The target is acyl-coenzyme A thioesterase THEM4 from Carboxydothermus.

Target sequence: MNEEEKSPNYCFACGKDNPYGLKLEFSYINDEAVAEFTARPEHQGYNGVMHGGLIATLLDEAMAQWLSFNGVRAVTAEMSIKFKKPVPIGVPLTVKGKMIYKKRKIYEMEGYVFGPEEQILAFAVAKFWQTEGEK

Starting nanobody, numbered sequentially along the chain: QVQLQESGGGLVQPGGSLRLSCAASGFTSSTTAMRWYRQAPGEEREFVAFILESFGSINYADSVKGRFTISRDNGKNTLYLQMNSLKPEDTAVYFCVATQARSPDSWGQGTQVTVSS

This is the structural model for those sequences.
């Protein structure tokens, strides 16, 4: 390691070295970024449910991971999130990110938080802007 | 298991219309994200349209905006694609796709649309 820079080791969402991070581990399967996640008590907002900002973090990371797996460097330009049902602490979730389509340097992405019975608990559509030095 | 069956494809002249249907079994809900893709010979799959009705989220590829309309009939567990002002470049196999949590998306077998004079 000629540089001490570690690609996202300290990332709050996926960094393995961040002691307070979510430590999401995404796989890329059939053109989807997918992770399993179970929220801990320290992730709650209101009693027994995951904080909405952390749900947003799950969604953003899922979409960003899809881009990363496809060799795209991008930043979140905007995100619209819909919270359909509470996301309970201690319940296994599936988090998924996918591309809707690309238009020039803008990737339109979708993200999902699924509960254990395949129900959508939260959903996002976002625009990611491809950055300089992309690929 | 979700099973999807497309129908309504065929041969049509430029400027014509077709309505594709996708019958879903094993589940349906206004909370299930569904979409149409298409694939021309020798080409990669191309996004066409997306609907998540319970969130009022509908999106189209730029190439079909204003010409194609995606909709659902939850009473019949059916997804539709109304295709107007068809062009030769719309020629493709059209696939209905449903999003699933723990497995890859469910895909129908496809229906051929051919736009030719």
């Amino acid at each position: 390691m000629n540089e001490e820079e570690k690609s996202p080791n300290y990332c709050f969402a996926c960094g393995k070295d961040n002691p307070y991070g979510l430590k999401l581990e995404f796989s890329y399967i059939n053109d989807e970024a997918v992770a399993e996640f179970t929220a801990r008590p320290e992730h709650q907002g209101y009693n027994g449910v995951m904080h909405g900002g952390l749900i947003a973090t799950l969604l953003d990371e899922a979409m960003a991971q899809w881009l990363s797996f496809n060799g795209v460097r991008a930043v979140t330009a905007e995100m619209s999130i819909k919270f359909k049902k509470p996301v309970p602490i201690g319940v296994p979730l599936t988090v998924k990110g996918k591309m809707i389509y690309k238009k020039r340097k803008i990737y339109e992405m979708e993200g999902y938080v699924f509960g254990p019975e395949e129900q959508i608990l939260a959903f996002a559509v976002a625009k990611f802007w491809q950055t300089e030095g992309e690929k | 298991q979700v099973q999807l069956q497309e129908s309504g494809g065929g041969l049509v002249q430029p400027g014509g219309s077709l309505r594709l249907s996708c019958a879903a079994s094993g589940f349906t809900s206004s909370t299930t994200a569904m979409r149409w893709y298409r694939q021309a010979p020798g080409e990669e799959r191309e996004f066409v349209a997306f609907i998540l009705e319970s969130f009022g989220s509908i999106n189209y590829a730029d190439s079909v905006k204003g010409r194609f309309t995606i909709s659902r009939d939850n009473g019949k567990n059916t997804l539709y694609l109304q295709m107007n002002s068809l062009k030769p470049e719309d020629t493709a196999v059209y696939f209905c796709v449903a999003t699933q949590a723990r497995s890859p998306d469910s895909w129908g077998q496809g229906t051929q649309v051919t736009v030719s004079s």

Every structure and binding outcome here is a computed prediction, and none has been measured.

If leucine in place of the binder's Pro104 were the only edit, would binding remain the same?

Prediction: No, it would decrease. Pro104, in the CDR3 loop, rests against the target's Asn30, and the leucine design cannot be placed reliably. Proline's rigidity may help shape the loop.

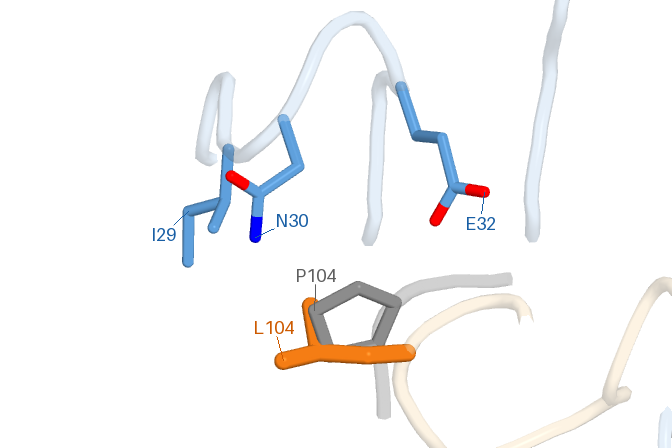
Leucine (orange) in place of Pro104 (gray), overlaid on the starting pose with target Ile29, Asn30 and Glu32 (blue). Here and below, any dashes link polar atoms that lie close in one sampled model; the text follows the consensus of the predictions, so the two can differ.

Is binding preserved with phenylalanine in place of Ala101?

Prediction: No, it's reduced. This CDR3 alanine touches target Phe114 and Glu118, with a backbone hydrogen bond to the latter. The new design's pose is uncertain, but an aromatic ring may be too large here.

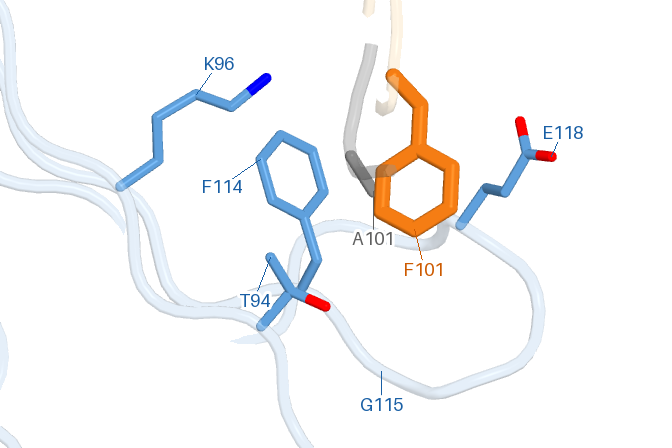
Phenylalanine in place of Ala101, with target Lys96, Phe114 and Glu118.

Do tryptophan in place of Ser54, methionine in place of Asn59 and tryptophan in place of Ala101 make a stronger binder or a weaker one?

Prediction: A weaker one, with no dependable pose. In CDR2, Ser54 only grazes target Lys84, and Asn59 brushes target Ile100 and Glu108. Bulk at 101 is again a suspect, though the three edits cannot be separated.

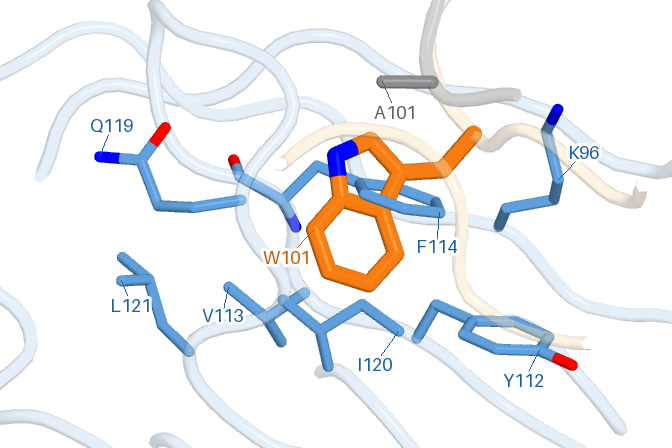
Tryptophan in place of Ala101, overlaid on the earlier pose with target Tyr112, Phe114 and Ile120.

Is isoleucine in place of Arg35 beneficial, detrimental or neutral?

Prediction: Detrimental. Arg35, in CDR1, forms a salt bridge with target Glu110 and a hydrogen bond to target Tyr112. The new contacts are unresolved, but isoleucine's side chain can make neither bond, which probably outweighs relieving any repulsion from target Lys98.

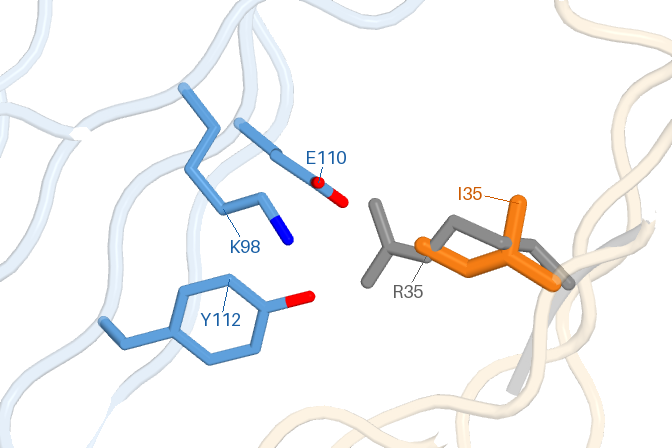
Isoleucine in place of Arg35, overlaid on the earlier pose with target Lys98, Glu110 and Tyr112.

Would binding stay the same with only arginine in place of Phe50?

Prediction: No, it would decrease. The CDR2 ring lies against target Phe123, while the arginine design finds no convincing fit. A charged group likely suits this hydrophobic contact poorly.

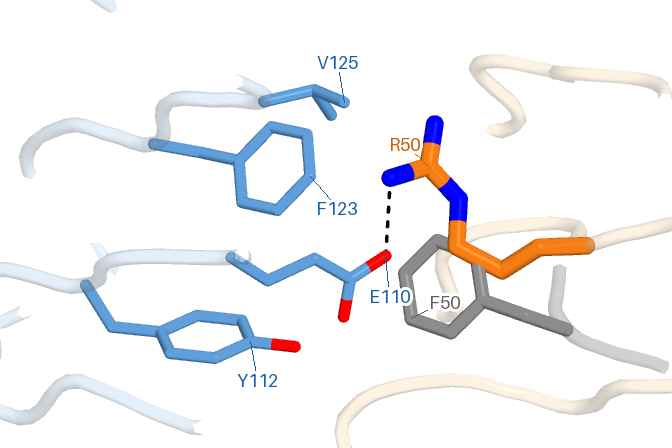
Arginine in place of Phe50, with target Glu110, Tyr112, Phe123 and Val125.

Does binding hold up with aspartate in place of Ser54?

Prediction: No, it's reduced. Serine sits just within reach of target Lys84, so an acid might seem a natural partner. The modelled complex is too uncertain to show such a pairing, and the contacts don't explain the loss.

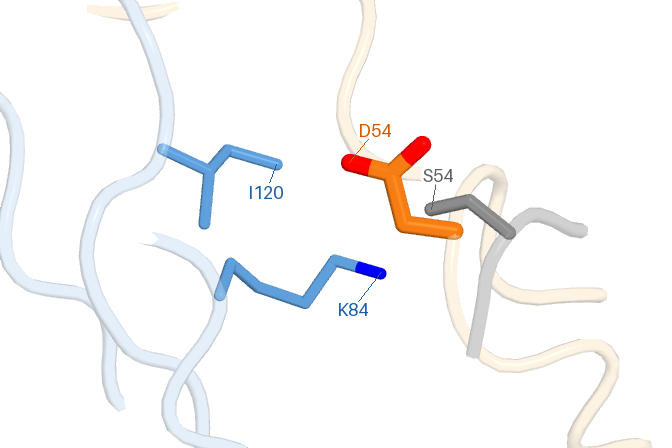
Aspartate in place of Ser54, with target Lys84 and Ile120.

Which describes the design with tyrosine in place of Asp105: stronger or weaker?

Prediction: Weaker. Asp105, in CDR3, pairs with target Lys98 despite the like charge of target Glu32 nearby. The tyrosine design has no trustworthy pose, but giving up that salt bridge is a plausible cost.

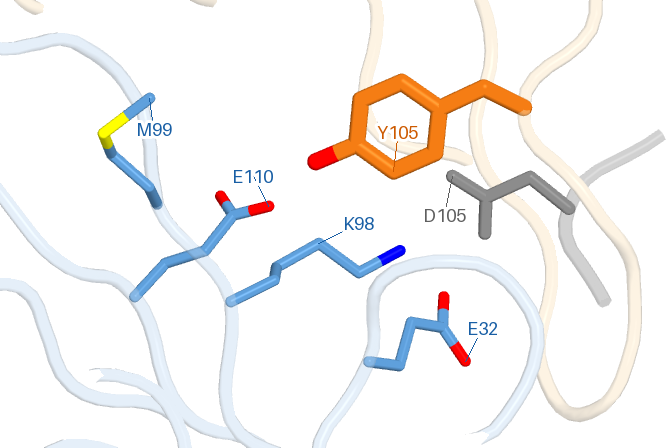
Tyrosine in place of Asp105, with target Glu32, Lys98 and Glu110.

Taken together, are glutamate in place of Ala33, phenylalanine in place of Leu52 and leucine in place of Phe55 beneficial, detrimental or neutral?

Prediction: Detrimental. Beforehand, Ala33 meets target Tyr112, Leu52 meets target Ile120 and Phe123, and Phe55 lies across target Lys82, Lys84 and Phe123. With three packing residues changed and no clear pose afterward, no single edit can take the blame.

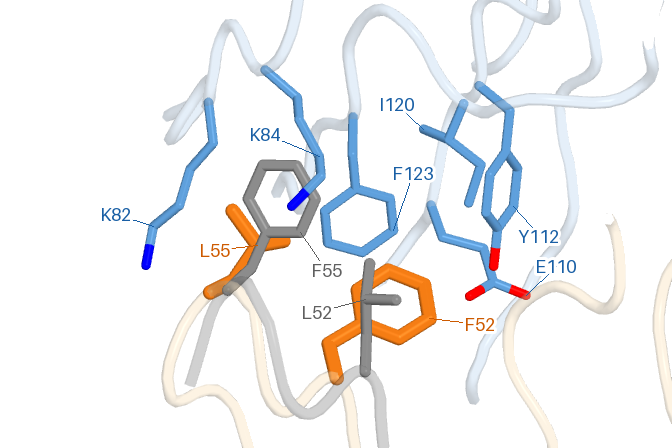
Leucine in place of Phe55 and phenylalanine in place of Leu52, overlaid on the earlier pose with target Lys82, Ile120 and Phe123.

If threonine in place of Gln100 were the only difference, would binding remain the same?

Prediction: No, it would increase. Both residues make the same backbone hydrogen bond from CDR3 to target Lys96, so the benefit may be indirect. Binder Asn59 and Ser103 gain hydrogen bonds to target Glu108 and Glu32, respectively, while Arg35 loses its bond to target Tyr112 and Phe55 leaves target Lys84. This design becomes the parent sequence for further edits.

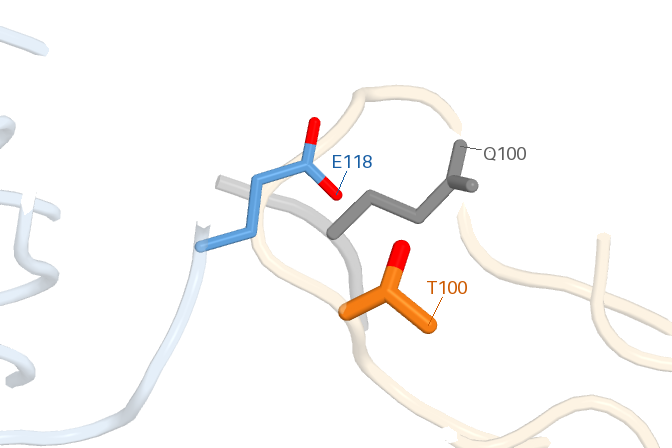
Threonine in place of Gln100, with target Glu118.

Is binding preserved with aspartate in place of Ser30, arginine in place of Ala33 and isoleucine in place of Thr100?

Prediction: No, it's greatly reduced, and the pose is in doubt. In the parent sequence, Ser30 skims target Glu118, Ala33 skims target Glu110 and Tyr112, and Thr100 bonds to target Lys96. Arginine may crowd position 33, but any of the edits could contribute.

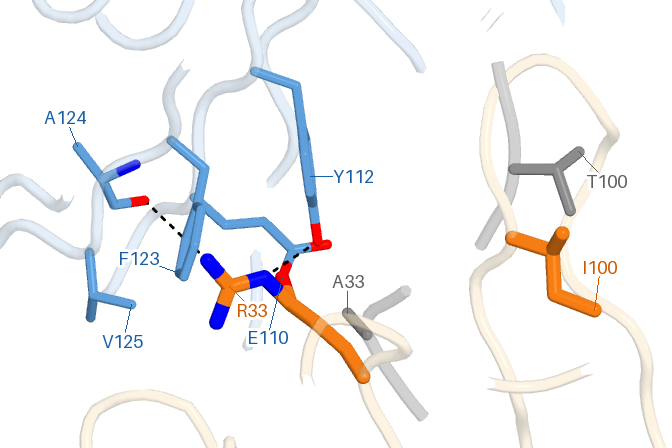
Arginine in place of Ala33 and isoleucine in place of Thr100, with target Glu110, Tyr112 and Phe123.

Is the binder stronger or weaker with proline in place of Ala33, leucine in place of Phe55 and valine in place of Ser57?

Prediction: Weaker. All three positions go from little contact to packing: Pro33 against target Tyr112 and Ile120, Leu55 against target Lys82 and Phe123, and Val57 against that same phenylalanine. Binder Asn59 loses its bond to target Glu108, but other polar contacts appear, so the decline has no obvious explanation.

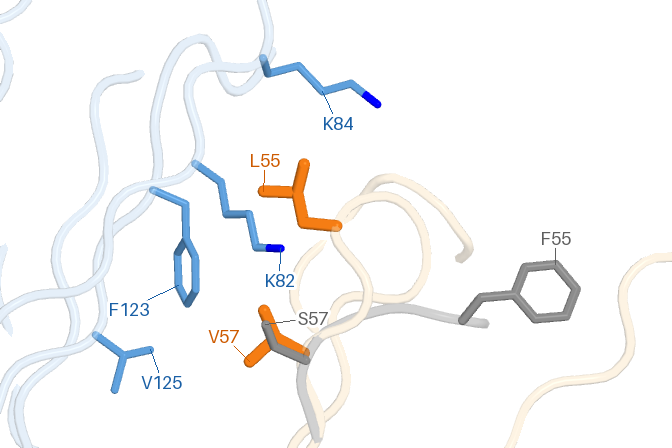
Leucine in place of Phe55 and valine in place of Ser57, with the parent overlaid on the new pose near target Lys82, Phe123 and Val125.

Which label fits glutamate in place of Thr100: beneficial, detrimental or neutral?

Prediction: Strongly detrimental. The model cannot say whether the backbone bond to target Lys96 survives. Since the similarly sized glutamine makes that bond, charge is a likelier problem than size, perhaps through repulsion from target Glu118.

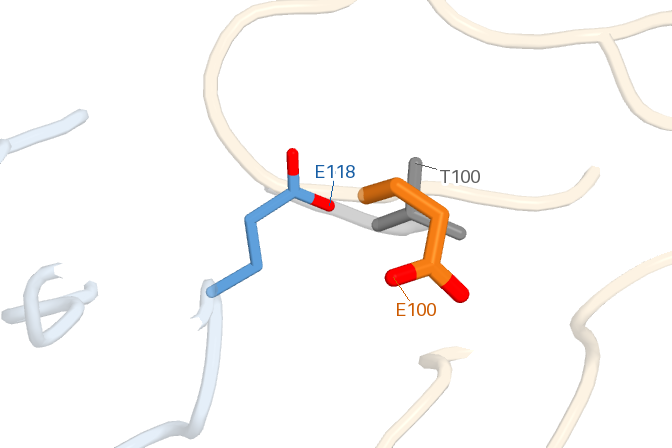
Glutamate in place of Thr100, with target Glu118.

With aspartate in place of Thr31 and nothing else changed, would binding stay the same?

Prediction: No, it would increase greatly. Threonine hardly reaches target Ile120, whereas aspartate forms a salt bridge with target Lys84 and packs against target Phe123. This new CDR1 anchor appears to outweigh losses elsewhere, including the salt bridge from binder Asp62 to target Lys103. Asp31 joins Thr100 in the parent sequence.

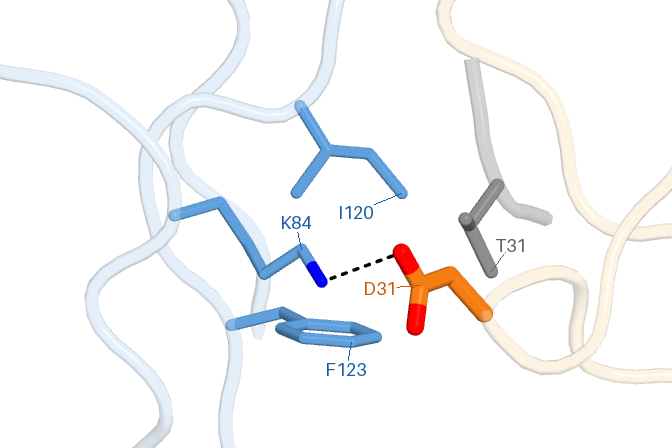
Aspartate in place of Thr31, with target Lys84, Ile120 and Phe123.

Is binding maintained with tyrosine in place of Ser103?

Prediction: No, it's reduced. The CDR3 serine hydrogen-bonds to target Asn30 and Glu32, and tyrosine trades both bonds for contact with target Ile29. A short polar side chain seems to suit this spot better.

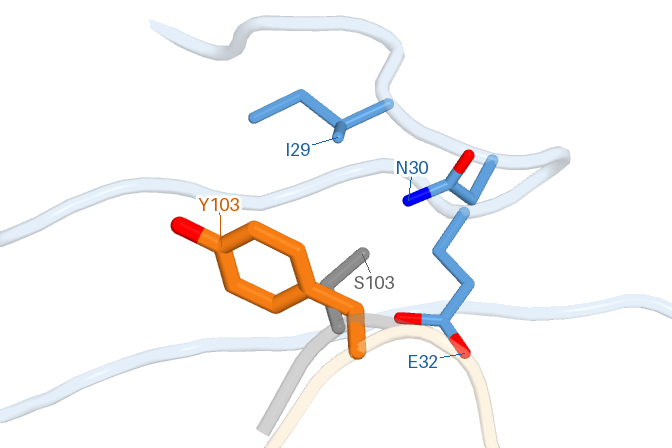
Tyrosine in place of Ser103, with target Ile29, Asn30 and Glu32.

Do leucine in place of Phe55, valine in place of Asn59 and glutamate in place of Asp105 give a stronger binder or a weaker one?

Prediction: A stronger one. Leu55 keeps contact with target Ser80, Phe123, Ala124 and Val125 but releases Ile81 and Lys82. Val59 gives up a hydrogen bond to target Glu108 and packs more broadly, across target Ile100, Tyr101 and Glu108. Glu105 retains the salt bridge to target Lys98, though not to Lys96, and binder Asp31 gains one to target Lys82.

All three edits enter the parent sequence. None earns the credit alone, especially as Leu55 also appears in two losing designs.

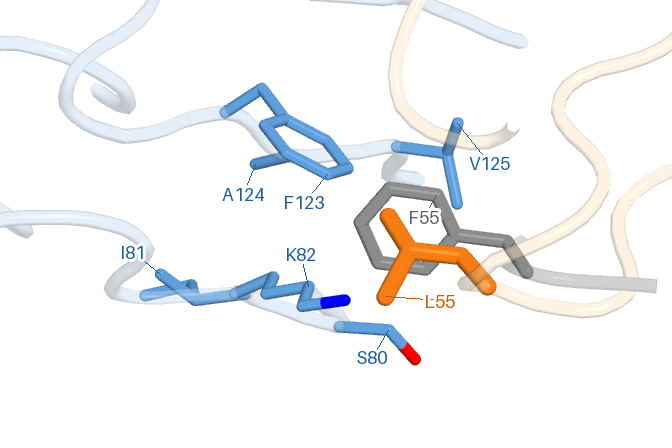
Leucine in place of Phe55, with target Ser80, Lys82, Phe123 and Val125.

Are isoleucine in place of Thr32, isoleucine in place of Leu55 and methionine in place of Ser103 jointly beneficial, detrimental or neutral?

Prediction: Detrimental. Ile32 firms up a marginal contact with target Ile120, and Ile55 covers much the same patch as leucine. Met103 replaces hydrogen bonds to target Ile29, Asn30 and Glu32 with packing, and binder Asp31 loses its bridge to target Lys82. The lost serine bonds echo the tyrosine result, although the cause is not isolated.

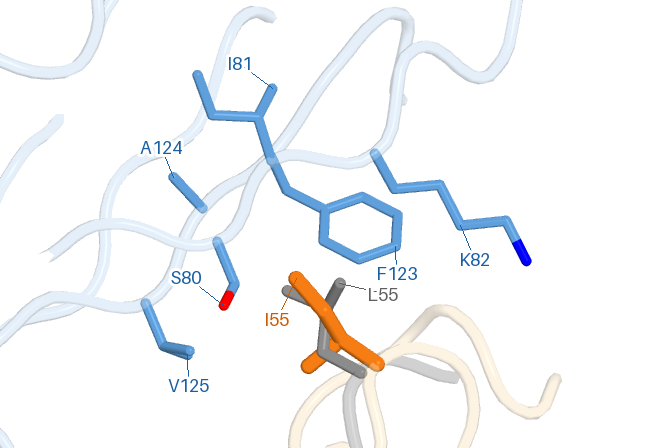
Isoleucine in place of Leu55, with target Ser80, Ile81, Phe123 and Val125.

If threonine in place of Ile58 were the only edit, would binding remain the same?

Prediction: Yes, about the same. Neither residue at this CDR2 position keeps a lasting contact with the target, which probably explains the tolerance. The parent sequence keeps isoleucine.

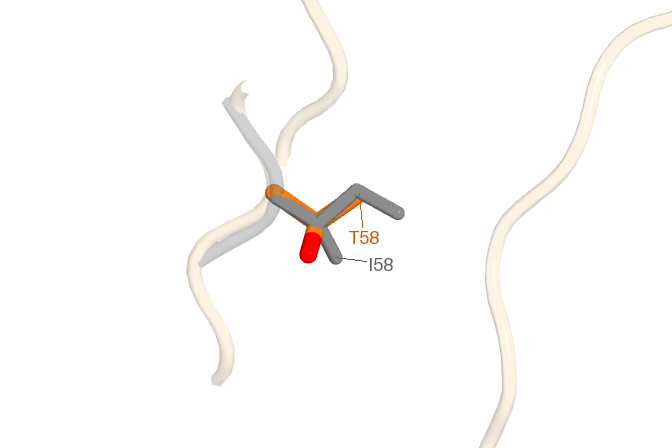
Threonine in place of Ile58, with no target residue close enough to draw.

Is binding preserved with asparagine in place of Ser29?

Prediction: Yes, essentially preserved. The CDR1 serine only brushes target Lys84, while asparagine hydrogen-bonds to the target backbone at Glu118 and Ile120. However, binder Asp31 loses its bridge to target Lys82, which may cancel the gain. The edit is not carried forward.

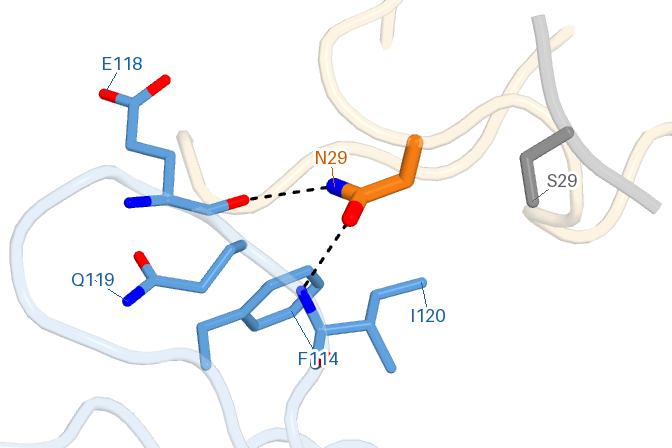
Asparagine in place of Ser29, with the parent overlaid on the new pose near target Glu118, Gln119 and Ile120.

The best design overall carries Asp31, Leu55, Val59, Thr100 and Glu105. It is predicted to bind far better than the starting nanobody, and its interface is modelled with confidence.

Final sequence: QVQLQESGGGLVQPGGSLRLSCAASGFTSSDTAMRWYRQAPGEEREFVAFILESLGSIVYADSVKGRFTISRDNGKNTLYLQMNSLKPEDTAVYFCVATTARSPESWGQGTQVTVSS

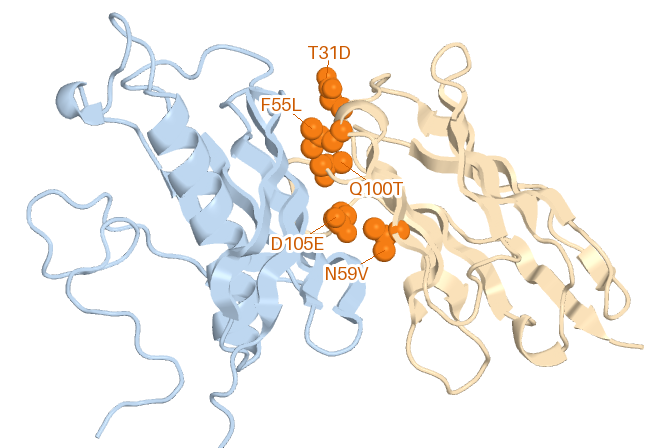
The final complex, with the target pale blue, the binder pale orange and side chains that differ from the start as orange spheres.

Against this target, the predictions favor hydrophobic packing flanked by matched charges. Binder Phe50, Leu52 and Leu55 cover the patch around target Phe123 and Val125, while binder Phe47 and Val59 cover target Ile100 and Tyr101. Around them, the binder does best with aspartate at 31 for target Lys82 and Lys84, arginine at 35 for target Glu110, and an acid at 105 for target Lys98. In CDR3, they favor compact residues: threonine at 100, alanine at 101, a hydrogen-bonding serine at 103 and proline at 104.

They disfavor arginine at 50, acids at 54 or 100, and bulky side chains at 101 or 103. Alanine is the safest choice at 33, though its replacements appear only alongside other edits. Extra contacts alone do not ensure better predicted binding, particularly when they cost an existing hydrogen bond or salt bridge.